Client: What kind of surface does the binder cover on this carbohydrate binding domain-containing protein from Vibrio?

The target sequence is MNKKQVTIMAILGFGLNGCAVEPTASSETAEYKEELITNGRFLQGSEGWWAAGAELKSTDEMGCVTFSQKGKNPWDVILGQSGLALKKGQNYDLQFSALAKQLINIKTLVQHNGAPYTNHFVQDISLTQNLKPFQFSFKPSGDDNNVQLQFQMGTESPTTVCVKDVSLTGPK

The starting minibinder is SKKIEKALKELAKLVEKGAEKEEYKKVIEKLKAEAKKQGKNFLPSYGDNKKQLKENAEAFIQVVERNLQ

Predicted structure:
Amino acid sequence: MNKKQVTIMAILGFGLNGCAVEPTASSETAEYKEELITNGRFLQGSEGWWAAGAELKSTDEMGCVTFSQKGKNPWDVILGQSGLALKKGQNYDLQFSALAKQLINIKTLVQHNGAPYTNHFVQDISLTQNLKPFQFSFKPSGDDNNVQLQFQMGTESPTTVCVKDVSLTGPK
Amino acid sequence: SKKIEKALKELAKLVEKGAEKEEYKKVIEKLKAEAKKQGKNFLPSYGDNKKQLKENAEAFIQVVERNLQ
Repeated sequence: MNKKQVTIMAILGFGLNGCAVEPTASSETAEYKEELITNGRFLQGSEGWWAAGAELKSTDEMGCVTFSQKGKNPWDVILGQSGLALKKGQNYDLQFSALAKQLINIKTLVQHNGAPYTNHFVQDISLTQNLKPFQFSFKPSGDDNNVQLQFQMGTESPTTVCVKDVSLTGPK
Repeated sequence: SKKIEKALKELAKLVEKGAEKEEYKKVIEKLKAEAKKQGKNFLPSYGDNKKQLKENAEAFIQVVERNLQ
């Protein structure tokens, strides 16, 4: 299993049957979760989302980007959302499902929205034609009131990449 | 490039005032044409309302500026 296991993640929630992964966090831990992503289910079309180097369309409750040209940098093709705020040292949970029409490796980033684009979280993931769930936990490197979530693929061969049920939650 | 930098400044002014789609398209197409001469192909998203137009234009400016450095 290539997915990173984090100590605050549910043991029972992964593998649903043979891997008895369950939440280590419960409601009694006083977890006050706030959803930071706007329109992560794409029920309002692509509202709240932007793209670069690609055409963005919402379909089947997914945000999909299609690009036709490979760039020189990962950030030459992006699906993103800006206007997020994170607090240093707090745990945040990033969740989404994704697929691609052809096998592709993409970068998932939570970063400062401006030079020097400091990353609070970076993970390379592999996508196939099968919708695959992802879950990551991280702590920001500092207080940041101008954060963006990005999926970058600018150095990859052209295809369509879709994300679904995008959620970033953390303490209020 | 001086022409790209000028177009970025024009686009930033359009974002500040909350411009209409056609105003964004005119400046962005000029910027894309200049970038293509330098081997760079930028594809914007415009959006369906003023809020999306502004957000997509801000993102486009950021991506272009990052690729000039």

Consultant: It covers a patch of strands and loops with a short helical stretch, mixing aromatic, small and polar residues. All structures and outcomes here are computed, and no experiment supports them. Each trial is compared with the reference, meaning the best design so far.

Client: The first trial is L43->I, in a binder loop. What does the leucine touch?

Consultant: The starting design has no reliable placement, so its contacts are unknown. With isoleucine, computed binding goes up sharply, and this becomes the reference. I43 forms a backbone-to-backbone hydrogen bond with target A51 and rests against target A51 and L56. Branching near the backbone may favor the extended shape that such pairing needs.

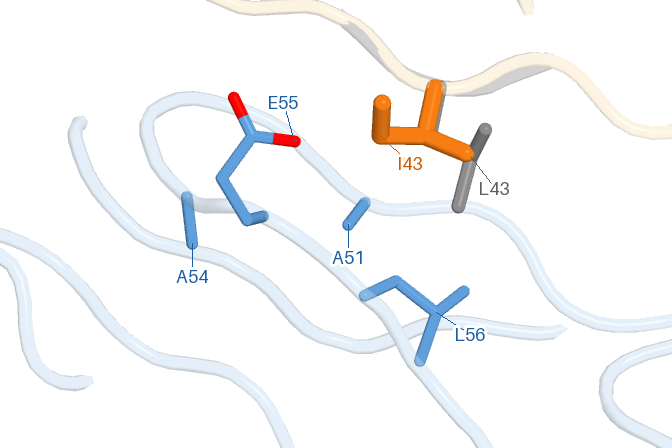
L43->I near target A51, E55 and L56, with the old binder laid onto the new pose, the old side chain gray, the new one orange and target residues blue. The close-ups each come from a single predicted structure, whose polar contacts are dashed; the text counts only contacts that most of the models share.

Client: Next door, binder F42 lies against target A52. What does F42->L do?

Consultant: Computed binding goes down a long way, and the binder can no longer be placed with confidence. Leucine is hydrophobic too, but probably cannot match the ring's broad, flat face.

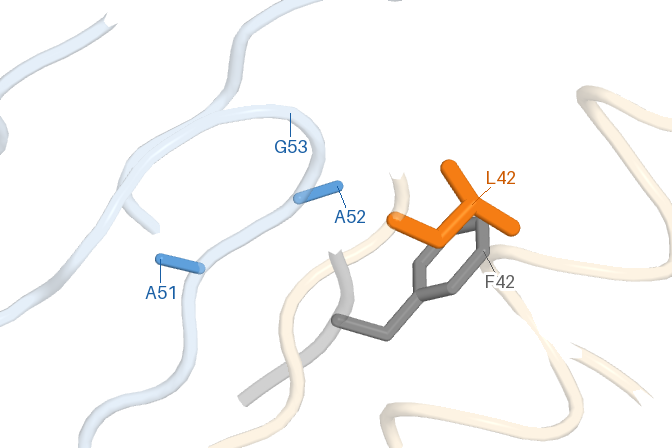
F42->L beside target A51, A52 and G53.

Client: And F42->M, at that same contact with target A52?

Consultant: Again computed binding goes far down, leaving no dependable pose. Neither a branched nor a flexible side chain substitutes, which suggests that ring shape matters. F42 stays.

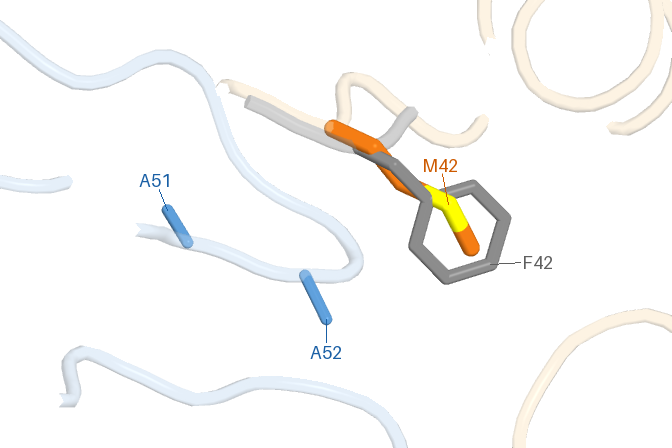
F42->M beside target A51 and A52, with the variant laid onto the earlier design's pose.

Client: In the binder's third helix, Q62 touches target G114. How does Q62->H fare?

Consultant: It sends computed binding up by a large margin and is carried forward. H62 lies against target N113, G114 and Y117, where a flat, polar ring plausibly suits both the exposed backbone and the tyrosine. Binder E55 and E58 also gain contacts around target N113 and N146, and binder D48 is no longer close to the like charge of target E47, so the benefit may be spread across the interface.

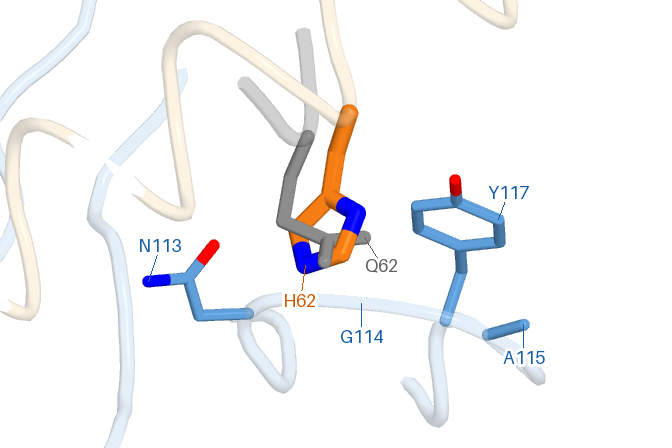
Q62->H with target N113, G114, A115 and Y117.

Client: Binder I43 pairs with the backbone of target A51 and touches target A51 and L56. What about I43->Q?

Consultant: Computed binding goes down steeply. Glutamine keeps the pairing, touches target L56 and even hydrogen bonds to its backbone. However, it loses the packing against target A51, and binder N41 loses its bond to target E55. An extra hydrogen bond apparently does not repay the poorer nonpolar fit.

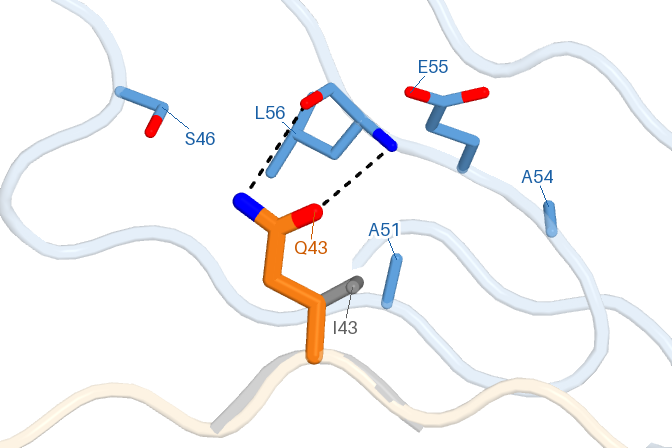
I43->Q among target S46, A51, A54, E55 and L56.

Client: Suppose I43->L restores the original residue at those A51 and L56 contacts, now with H62 present?

Consultant: That also takes computed binding far down. The backbone pairing survives, but leucine leans on target E55 and L56, leaving A51. Binder N41 loses its bonds to target A54 and E55, binder E55 loses its bond to target N113, and binder D48 sits near target E47 again. Both alternatives to isoleucine give up packing on target A51, so its particular shape seems to seat the loop. The reference keeps I43.

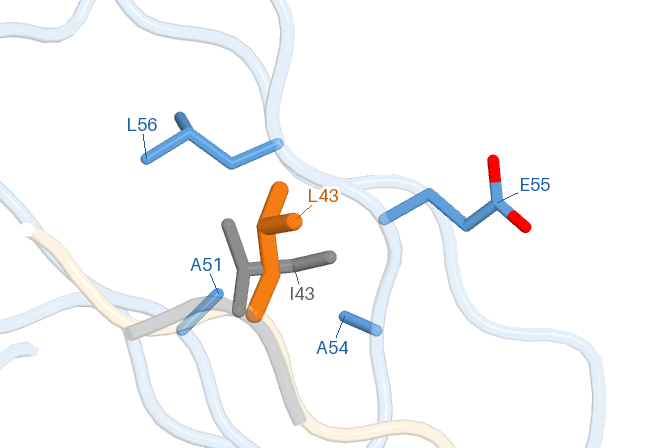
I43->L next to target A51, A54, E55 and L56.

Client: Binder N41 pairs backbones with target G53, and hydrogen bonds to target E55 and the backbone of target A54. What happens with N41->M?

Consultant: Computed binding holds about level, so the reference stands. Methionine keeps the G53 pairing and rests against target A54 and E55. Simple packing appears able to stand in for asparagine's side-chain hydrogen bonds.

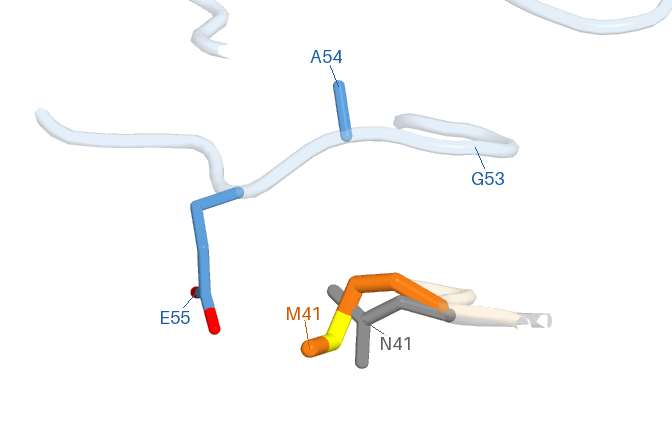
N41->M alongside target G53, A54 and E55.

Client: How about H62->A, where the histidine meets target N113, G114 and Y117?

Consultant: Down goes computed binding, and by a lot. Alanine scarcely reaches those residues, and binder E55 loses its contacts with target N113 and N146. The ring, which is retained, probably both covers this patch and steadies the helix against the target.

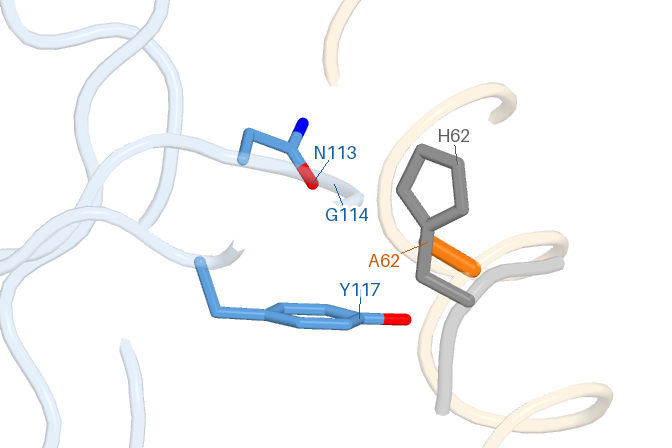
H62->A facing target N113, G114 and Y117.

Client: Binder P44, in the loop, only grazes target W49 and W50. What follows from P44->V?

Consultant: Computed binding goes down, though less drastically. Valine makes equally faint contact, but its neighbors shift. Binder I43 loses its packing on target A51, while binder S45 leaves target W50 for target S46 and G48. Proline stays, its likely role being to hold the loop's shape.

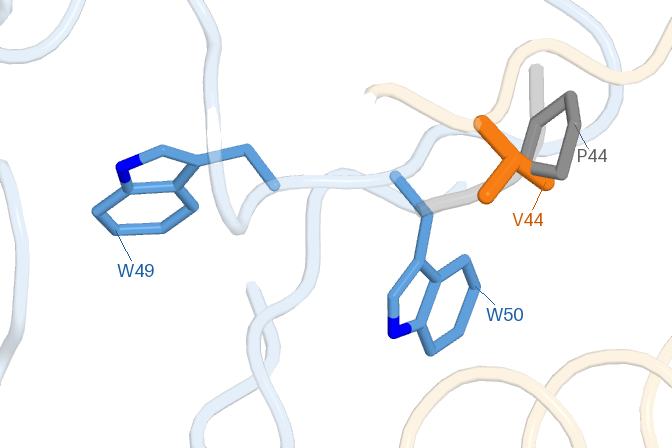
P44->V near target W49 and W50.

Client: Take N41->D, at the asparagine that bonds with target G53, A54 and E55.

Consultant: Computed binding goes down heavily. Only the G53 pairing remains at this position, and binder E55 loses its hold on target N113 and N146. Aspartate has no side-chain hydrogen bond donor and brings negative charge near target E55. Since methionine is tolerated, charge is the likelier problem. N41 remains.

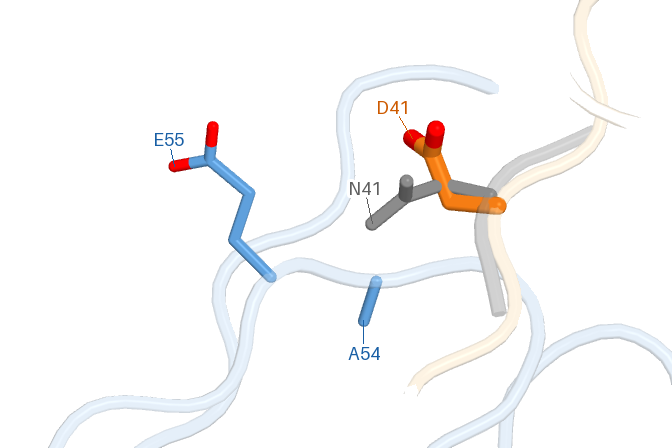
N41->D beside target A54 and E55.

Client: The binder's own E55, in the third helix, touches target N146 and makes a backbone hydrogen bond with target N113. What does E55->R bring?

Consultant: Computed binding is essentially unchanged, and glutamate is kept. Arginine preserves those contacts, adds a hydrogen bond to target N146 and touches target G83. The extra contacts bring no evident gain, and the position seems to accept either charge on a long side chain.

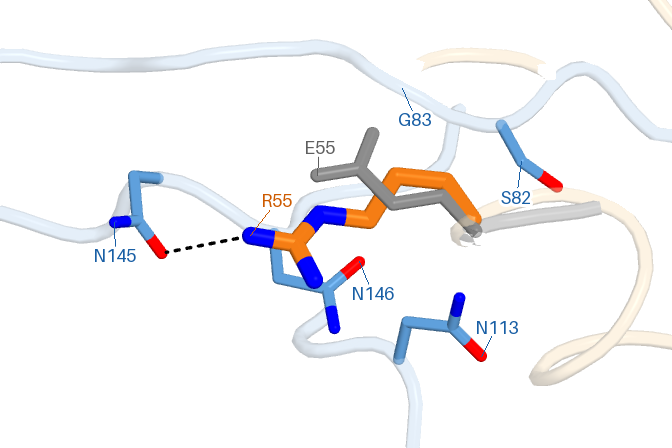
E55->R with target S82, G83, N113, N145 and N146.

Client: Binder E58 hydrogen bonds to target N146. Where does E58->P lead?

Consultant: Computed binding goes down severely, and the binder's position becomes uncertain. Proline cannot make that side-chain bond and lacks the backbone NH that a helix relies on. Helix distortion is a likely cause, though this trial cannot separate the two effects. E58 stays.

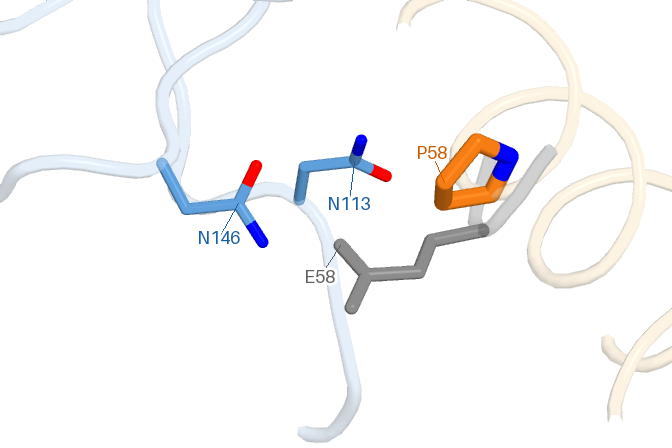
E58->P near target N113 and N146.

Client: Further along that helix, binder V63 touches target W50. What is the result of V63->Y?

Consultant: Computed binding goes up clearly, making this the new reference. Tyrosine reaches target A52, D76 and I78 and hydrogen bonds to the backbone of D76. In the binder loop, I43 gains contact with target E55, and S45 trades target W50 for G48. The ring probably covers surface beyond valine's reach, while its hydroxyl finds a polar partner.

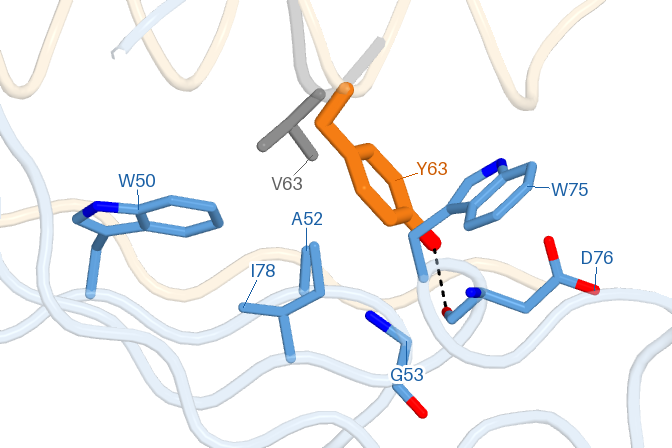
V63->Y among target W50, A52, G53, W75, D76 and I78.

Client: Binder A59 also sits against target W50. What about A59->L?

Consultant: With leucine, computed binding goes down greatly and no trustworthy pose remains, so alanine is kept. The helix probably lies so close to the tryptophan here that a larger side chain forces it away.

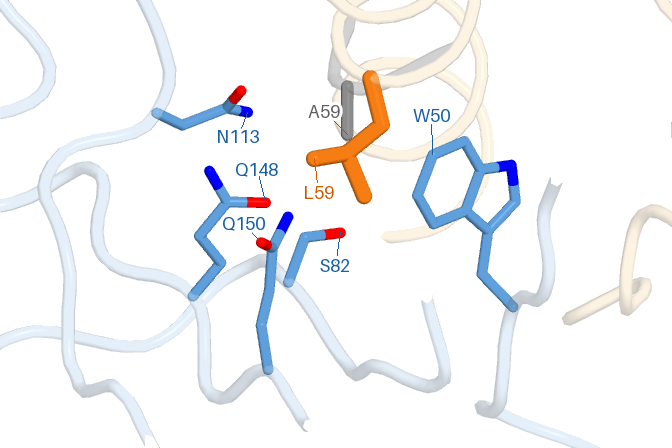
A59->L with target W50, S82, N113, Q148 and Q150.

Client: And N41->A, given asparagine's bonds to target G53, A54 and E55?

Consultant: Computed binding stays about where it is, and the reference is unchanged. Like methionine, alanine keeps the G53 backbone pairing and touches target A54 and E55. This supports the idea that the side-chain bonds are dispensable and that aspartate's charge is the trouble.

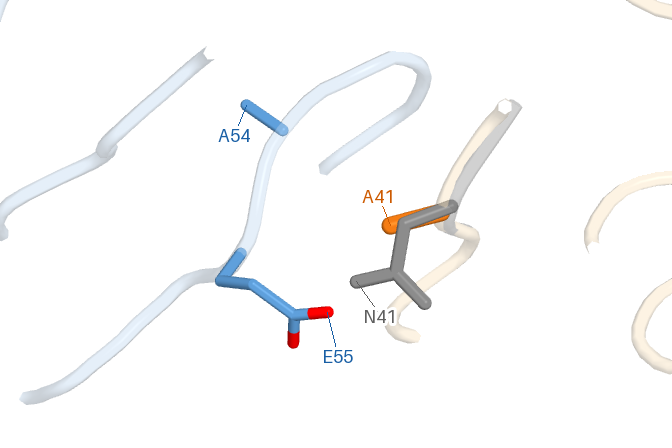
N41->A next to target A54 and E55.

Client: Which design comes out best overall?

Consultant: The one carrying L43->I + Q62->H + V63->Y. Its computed binding is far above the start, and its interface is predicted with confidence.

Its sequence is SKKIEKALKELAKLVEKGAEKEEYKKVIEKLKAEAKKQGKNFIPSYGDNKKQLKENAEAFIHYVERNLQ

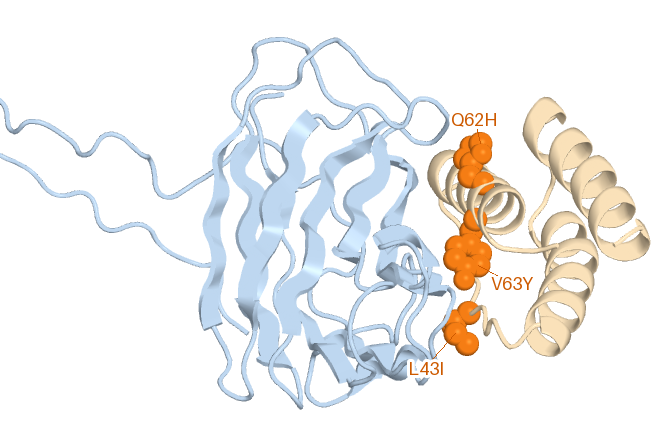
The whole final complex, with the target pale blue, the binder pale orange and the side chains that differ from the start as orange spheres.

Client: So what does this target want from a binder?

Consultant: The predictions favor a loop and a helix working together. In the binder loop, positions 41 and 43 pair with the backbone of target G53 and A51. Position 41 accepts the neutral side chains tried, 42 favors a phenylalanine ring against target W50 and A52, 43 favors isoleucine against target A51 and L56, and 44 does better as proline.

On the binder helix, they favor small alanine at 59 over target W50, histidine at 62 against target N113, G114 and Y117, and tyrosine at 63 reaching target D76 and I78. Position 55 takes glutamate or arginine, and E58 bonds to target N146. Binder K51, Q52 and N56 add hydrogen bonds around target S82 and G83, and R66 lies against target W75 and Y117, although no trial tests these.

The predictions argue against negative charge at binder position 41, losing the rings at 42 or 62, leucine or glutamine at 43, proline at 58 and bulk at 59.